The starting design is a nanobody modelled against a bacterial protease inhibitor I42 family protein. Its CDR3 loop lies alongside a target strand, backbone paired with backbone, while CDR1 and the N-terminus touch nearby. All structures and binding effects here are predicted by computation, not measured in a laboratory.

Target: MIDICLGERIRIRLPENATTGYRWAIDHVDQTLIETITTEPHYPSNAVGSGGEVEFIFQSKKIGSGEIALKHWRHWEGDSSITQRFLLHFNVRS

Starting nanobody: QVQLVESGGGLVQAGGSLRLSCTASGYTISELDVAWYRQAPGKERELVAAISIGGSTKYADSVKGRFTISRDNTKNTVSLQMDSLKPEDTAVYYCNAARDFFGKRVDVDFWGQGTQVTVSS

Numbering is sequential along each chain, not by an antibody scheme, and all mutations are in the binder. Binder R105, D107 and D109 form the backbone hydrogen bonds, with target R13, R11 and R9 respectively. Each mutant is made from and compared with the best design so far, initially this one.

What does F101M/K104R do, given that F101 rests on target I2 and K104 only grazes target R13?

Result: The pair is predicted to be strongly deleterious. No reliable binding pose emerges, and neither mutation can be singled out.

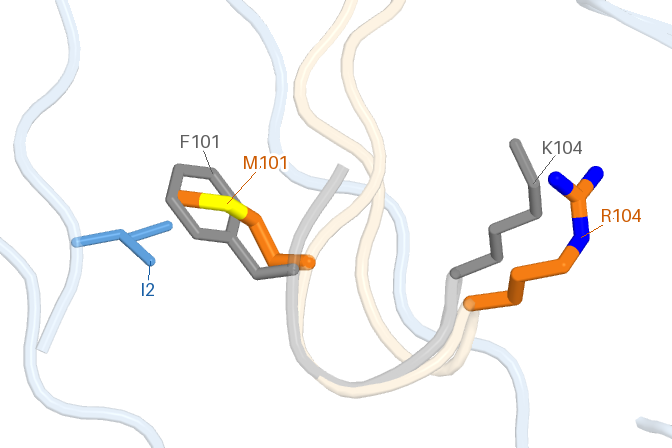
F101M/K104R near target I2, with old side chains gray, new ones orange and target residues blue. Throughout, dashed lines are the polar contacts of just the one model drawn; the text goes by what most predictions agree on, which may be fewer bonds.

Y27 touches target C5 and hydrogen-bonds to target E8, V106 skims the surface, and V108 sits against target I4, E8 and I10. How does Y27F/V106G/V108W fare?

Result: This mutant is predicted to be strongly deleterious and cannot be placed with confidence. Tryptophan's bulk, glycine's flexibility and the lost hydroxyl could each contribute.

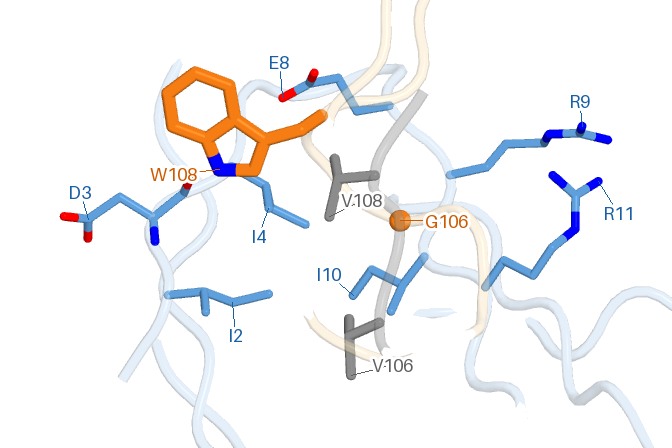
V106G/V108W overlaid on the earlier pose, near target I4, E8 and I10.

What about D107W/V108Q/D109K, which replaces that same V108 and its backbone-paired neighbors, including D109's salt bridge to target R9?

Result: It is predicted to be strongly deleterious, with no dependable pose. Removing two acids and adding lysine beside the target's arginines may create repulsion.

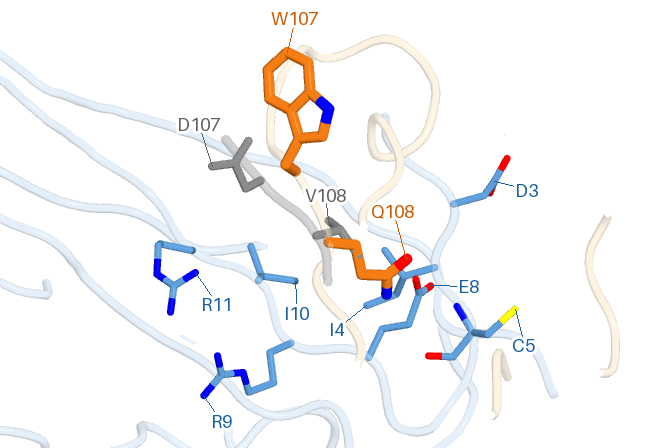
D107W/V108Q overlaid on the earlier pose, near target I4, E8 and R11.

R99 hydrogen-bonds to the backbone of target D3 and forms a salt bridge with target E8. What follows from R99K?

Result: The swap is predicted to be deleterious and leaves the pose uncertain. Lysine keeps the charge but probably cannot bridge both partners as arginine's broad guanidinium group does.

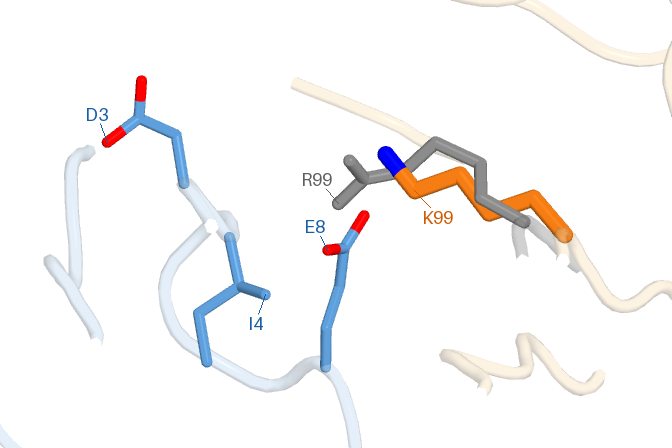
R99K beside target D3, I4 and E8.

What does V108E do alone, where valine meets target I4, E8 and I10?

Result: This mutation is predicted to be strongly deleterious. No convincing pose remains, plausibly because a carboxylate would be buried among isoleucines and next to another acid.

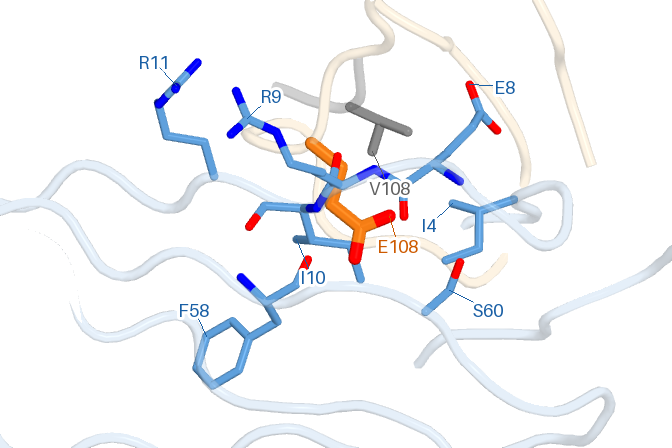
V108E overlaid on the earlier pose, near target I4, E8 and I10.

F102 lies against target I2 and L88, and the R105 side chain against target F86. How does F102L/R105Y/V108D fare, changing both along with the valine?

Result: The combination is predicted to be strongly deleterious, and its placement is unresolved. An acid at 108 is again a suspect, though it is not isolated here.

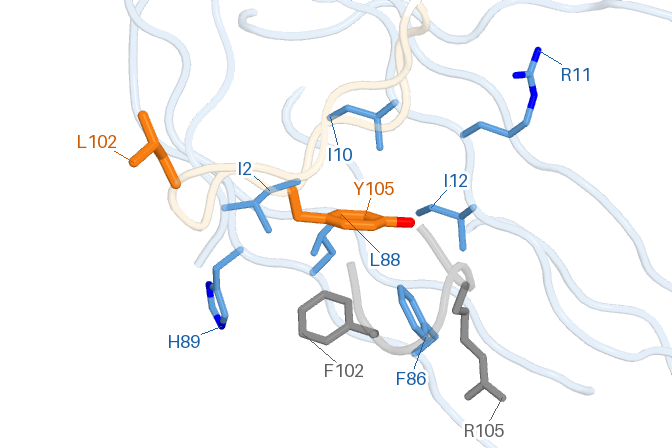
F102L/R105Y overlaid on the earlier pose, near target I2, F86 and L88.

D109 holds target R9 through both its backbone and its charge. What happens with D109F?

Result: The mutation is predicted to be beneficial and is carried forward. F109 keeps the backbone bond and packs against target R9, R11 and I57. Arginines offer long stems and flat faces, and covering them with a ring may be worth more than an exposed salt bridge.

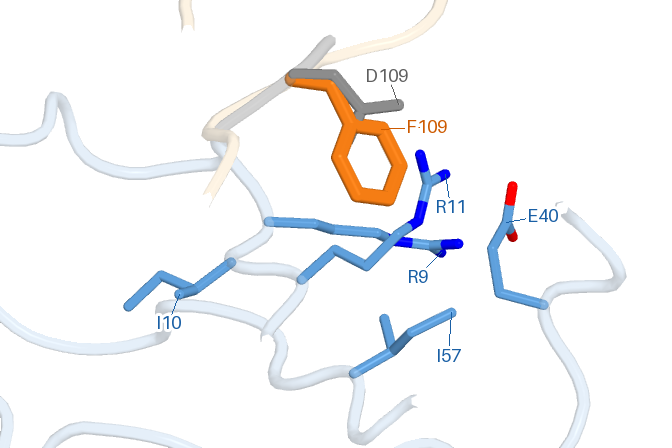
D109F among target R9, R11 and I57.

D107 now forms salt bridges with target R11 and R13, V108 touches target I4 and E8, and F110 also meets that E8. What does D107T/V108W/F110P do?

Result: This mutant is predicted to be strongly deleterious and lacks a trustworthy pose. Lost charge pairing, crowding at 108 and backbone distortion by proline are all possible causes.

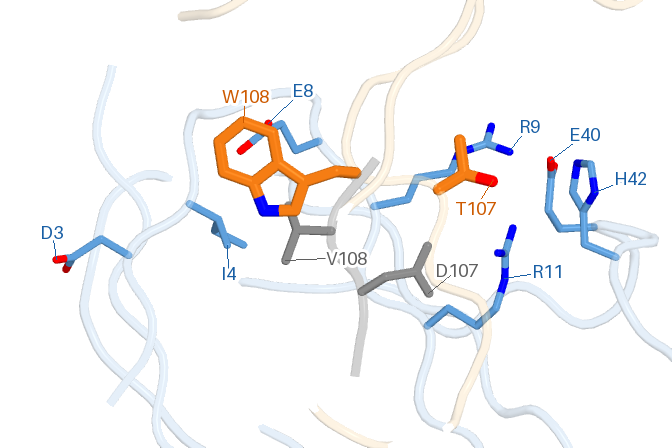
D107T/V108W overlaid on the earlier pose, near target I4, E8 and R11.

How does F101Y/D107E fare, altering the ring on target I2 and the acid between target R11 and R13?

Result: The pair is predicted to be beneficial and joins D109F in the best design so far. Y101 stays on target I2, while E107 keeps the backbone bond and salt bridge to target R11 but not the bridge to R13. Binder V106 gains contact with target L88, and F110 with target G7. The loop may sit more snugly, though neither mutation can take sole credit.

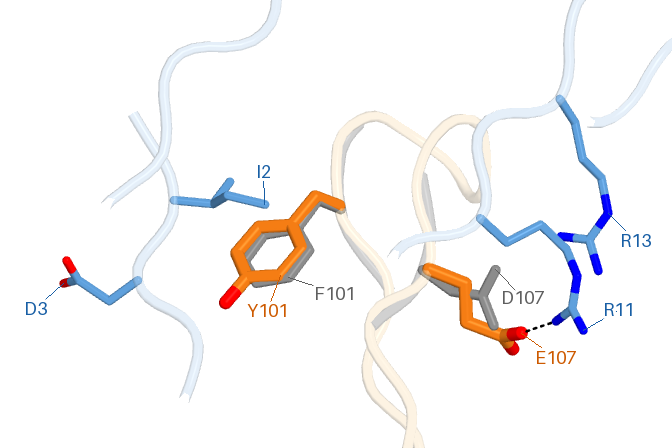
F101Y/D107E with target I2, R11 and R13.

The side chain of R105 leans on target F86, F109 on target R9 and R11, and F110 on target G7 and E8. What comes of R105S/F109Q/F110Y?

Result: It is predicted to be strongly deleterious. The pose is unreliable, perhaps because serine and glutamine offer less packing surface.

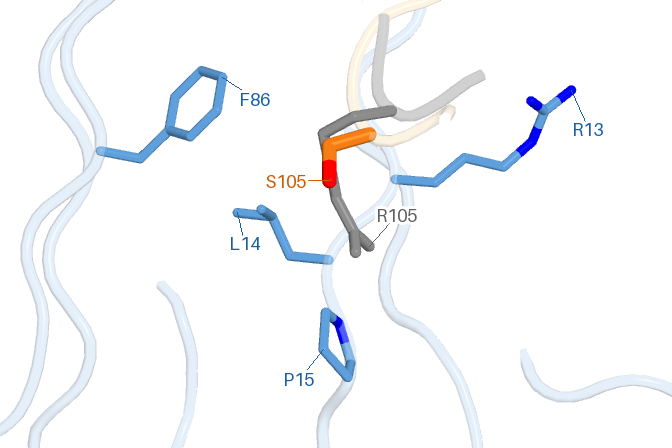
R105S near target R13, P15 and F86.

Y27 and R99 both bond to target E8, while F102 covers target I2 and L88. What is the effect of Y27H/R99K/F102I?

Result: The effect is predicted to be deleterious. H27 keeps a hydrogen bond to target E8, but K99 has no lasting contact and I102 only brushes target F86 and L88. Binder R105 shifts from target F86 to P15. The lysine, unfavorable alone earlier, probably shares the cost with the looser packing.

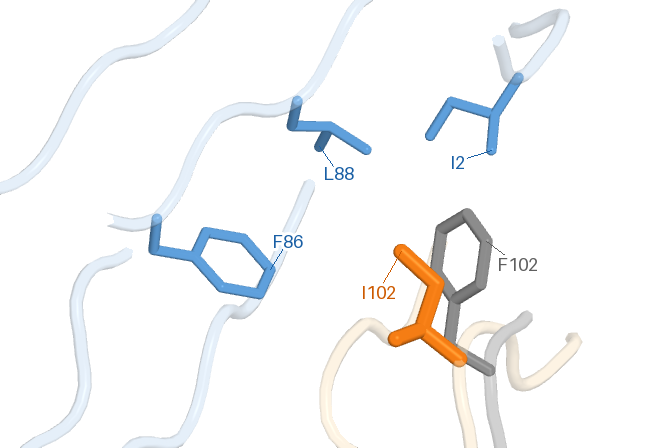
F102I beside target I2, F86 and L88.

What does Y27E/F102E do to those same ring positions, facing target E8 and target I2 and L88 respectively?

Result: This pair is predicted to be deleterious. E27 sits close to the like-charged target E8, and E102 finds no steady partner, suggesting both repulsion and lost hydrophobic contact.

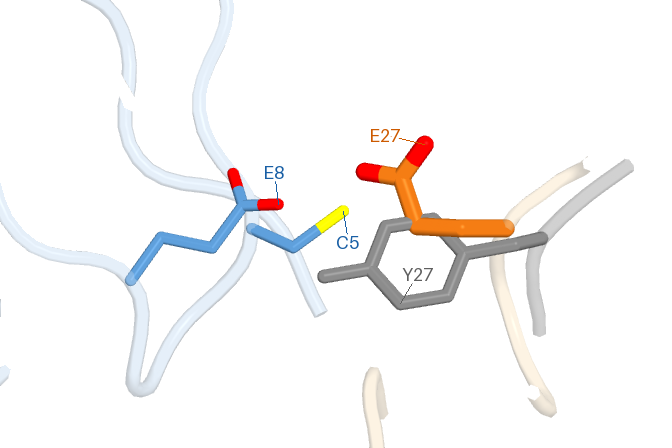
Y27E beside target C5 and E8.

I53, in CDR2, makes no consistent contact with the target. What happens with I53V?

Result: The change is predicted to be neutral and is not kept. Valine also stays off the target, which likely explains the indifference.

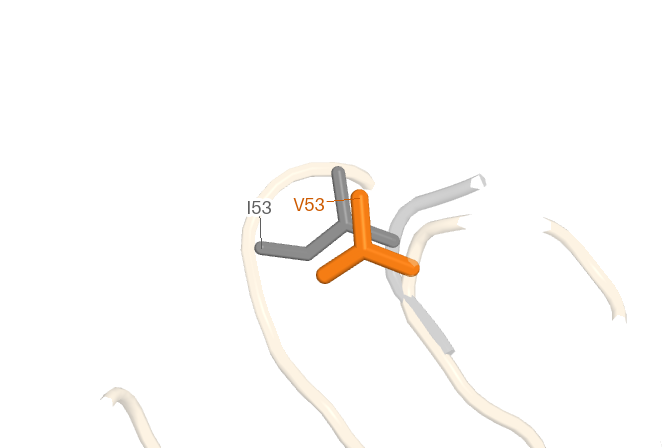
I53V, with no target residue close enough to draw.

Y101 touches target I2, and R105 engages target R13 and F86. How does Y101A/R105L fare?

Result: The mutant is predicted to be strongly deleterious. A101 scarcely reaches target I2, and L105 keeps its backbone bond but leaves target F86. Unchanged binder F102 also loses target I2 and L88, so these side chains may support one another.

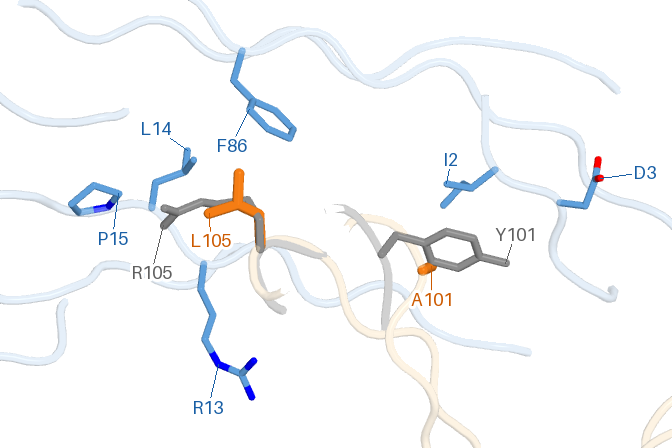
Y101A/R105L with target I2, R13 and F86.

What about V108E/F109W, where valine meets target I4 and E8 and phenylalanine covers target R9 and R11?

Result: This too is predicted to be strongly deleterious, with no clear pose. V108E was damaging alone, so little can be inferred about F109W.

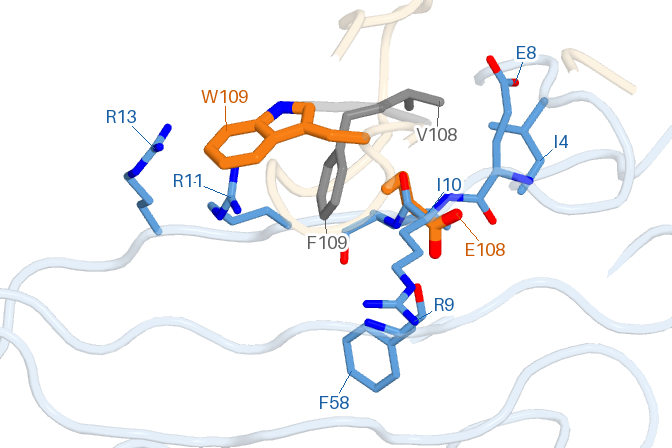
V108E/F109W overlaid on the earlier pose, near target I4, E8, R9 and R11.

R99 links target D3 and E8, R105 lies on target F86, and V108 adjoins target I4. What does R99Y/R105E/V108I do?

Result: The trio is predicted to be strongly deleterious and yields no credible pose. Losing both arginines could account for this, leaving isoleucine's fit at 108 an open question.

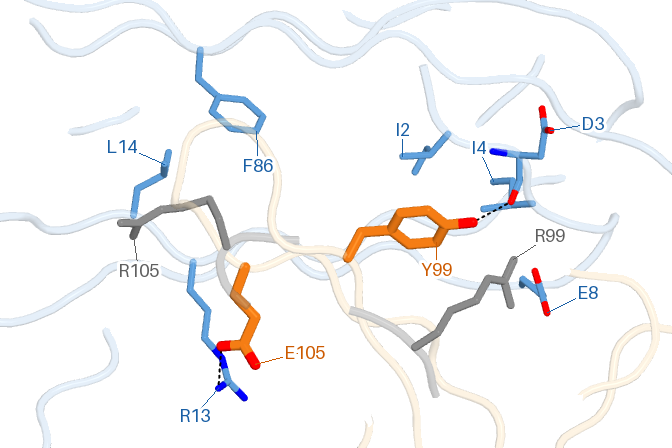
R99Y/R105E with target D3, E8, R13 and F86.

V106 now nestles against target F86 and L88, and F110 against target G7 and E8. What follows from V106Y/F110H?

Result: The combination is predicted to be strongly deleterious. Y106 reaches target I12, F86 and L88, and H110 hydrogen-bonds to the backbone of target G7. However, binder F102 and R105 lose their packing, so tyrosine may gain its contacts by displacing its neighbors.

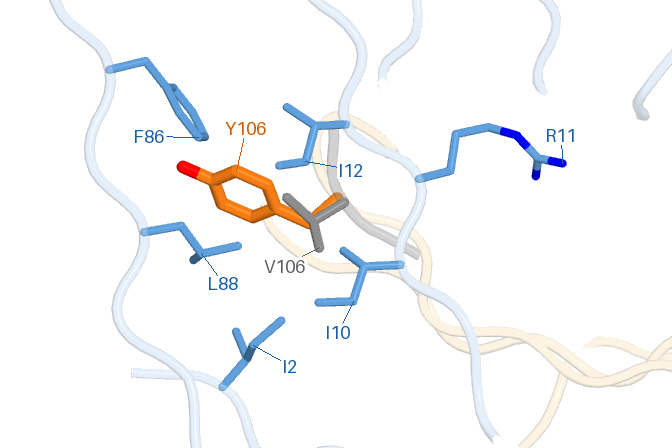
V106Y among target I12, F86 and L88.

How does V108W/F109W fare, replacing the valine on target I4 and E8 and the ring on target R9 and R11?

Result: It is predicted to be strongly deleterious. As with every mutant carrying V108W, the pose is uncertain, which is consistent with limited room at 108.

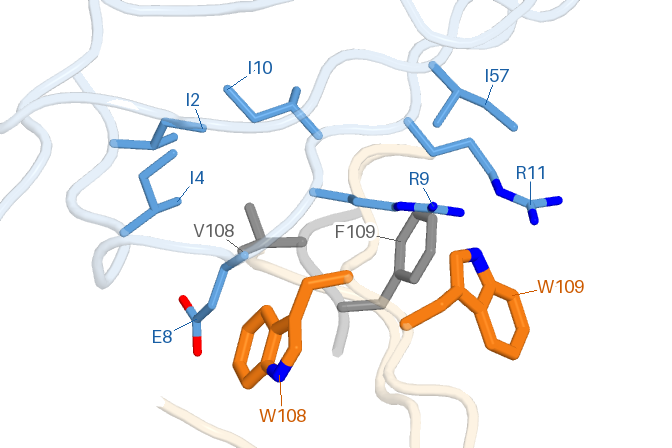
V108W/F109W near target I4, E8, R9 and R11.

Y27 touches and hydrogen-bonds to target E8, whereas T28 and I53 have no steady target contacts. What does Y27R/T28S/I53V do?

Result: This mutant is predicted to be beneficial, and all three mutations are kept. R27 packs against target C5 and E8 and forms a salt bridge with the latter. Binder V2 gains a backbone bond to target L6 and contact with target G7, which binder F110 releases. S28 and V53 remain off the target, and I53V was neutral alone, so the new charge pair is a plausible but unisolated cause.

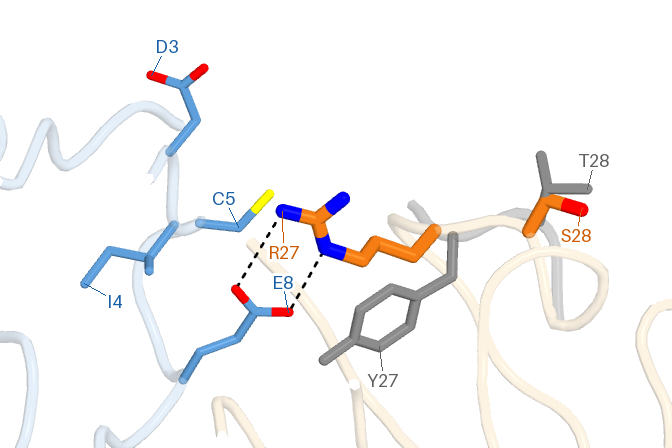
Y27R/T28S near target C5 and E8.

The best design overall carries Y27R/T28S/I53V/F101Y/D107E/D109F, a set predicted to be strongly beneficial relative to the start, with a confidently modelled interface.

Final nanobody: QVQLVESGGGLVQAGGSLRLSCTASGRSISELDVAWYRQAPGKERELVAAISVGGSTKYADSVKGRFTISRDNTKNTVSLQMDSLKPEDTAVYYCNAARDYFGKRVEVFFWGQGTQVTVSS

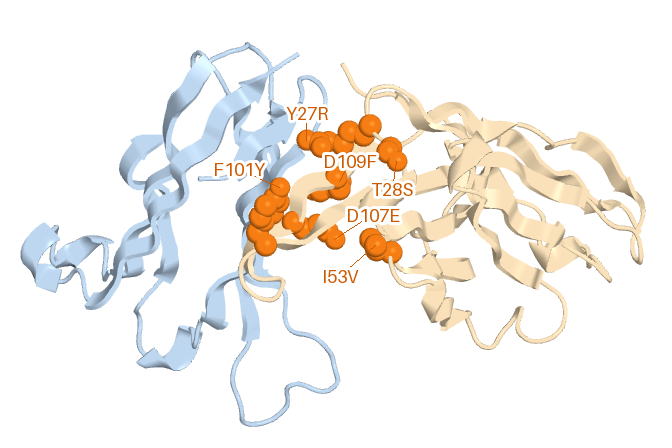
The final complex, with the target pale blue, the binder pale orange and mutated side chains as orange spheres.

The predictions favor a CDR3 that pairs its backbone at 105, 107 and 109 with target R13, R11 and R9. Along this strand they favor an acid at 107, a small hydrophobic valine at 108, and phenylalanine over aspartate at 109. The hydrophobic patch of target I2, F86 and L88 is best served by aromatic rings at binder 101 and 102, arginine's long side chain at 105 and a compact valine at 106. Around target E8, the preferred arrangement has arginines at binder 27 and 99 and phenylalanine at 110, with binder V2 against the adjoining target loop.

The clearest things to avoid are glutamate at 108 and lysine at 99, each tested alone. Combined mutants also argue, less directly, against bulky rings at 106 or 108, acids at 27 or 102, and trimming the side chains that cover the hydrophobic patch.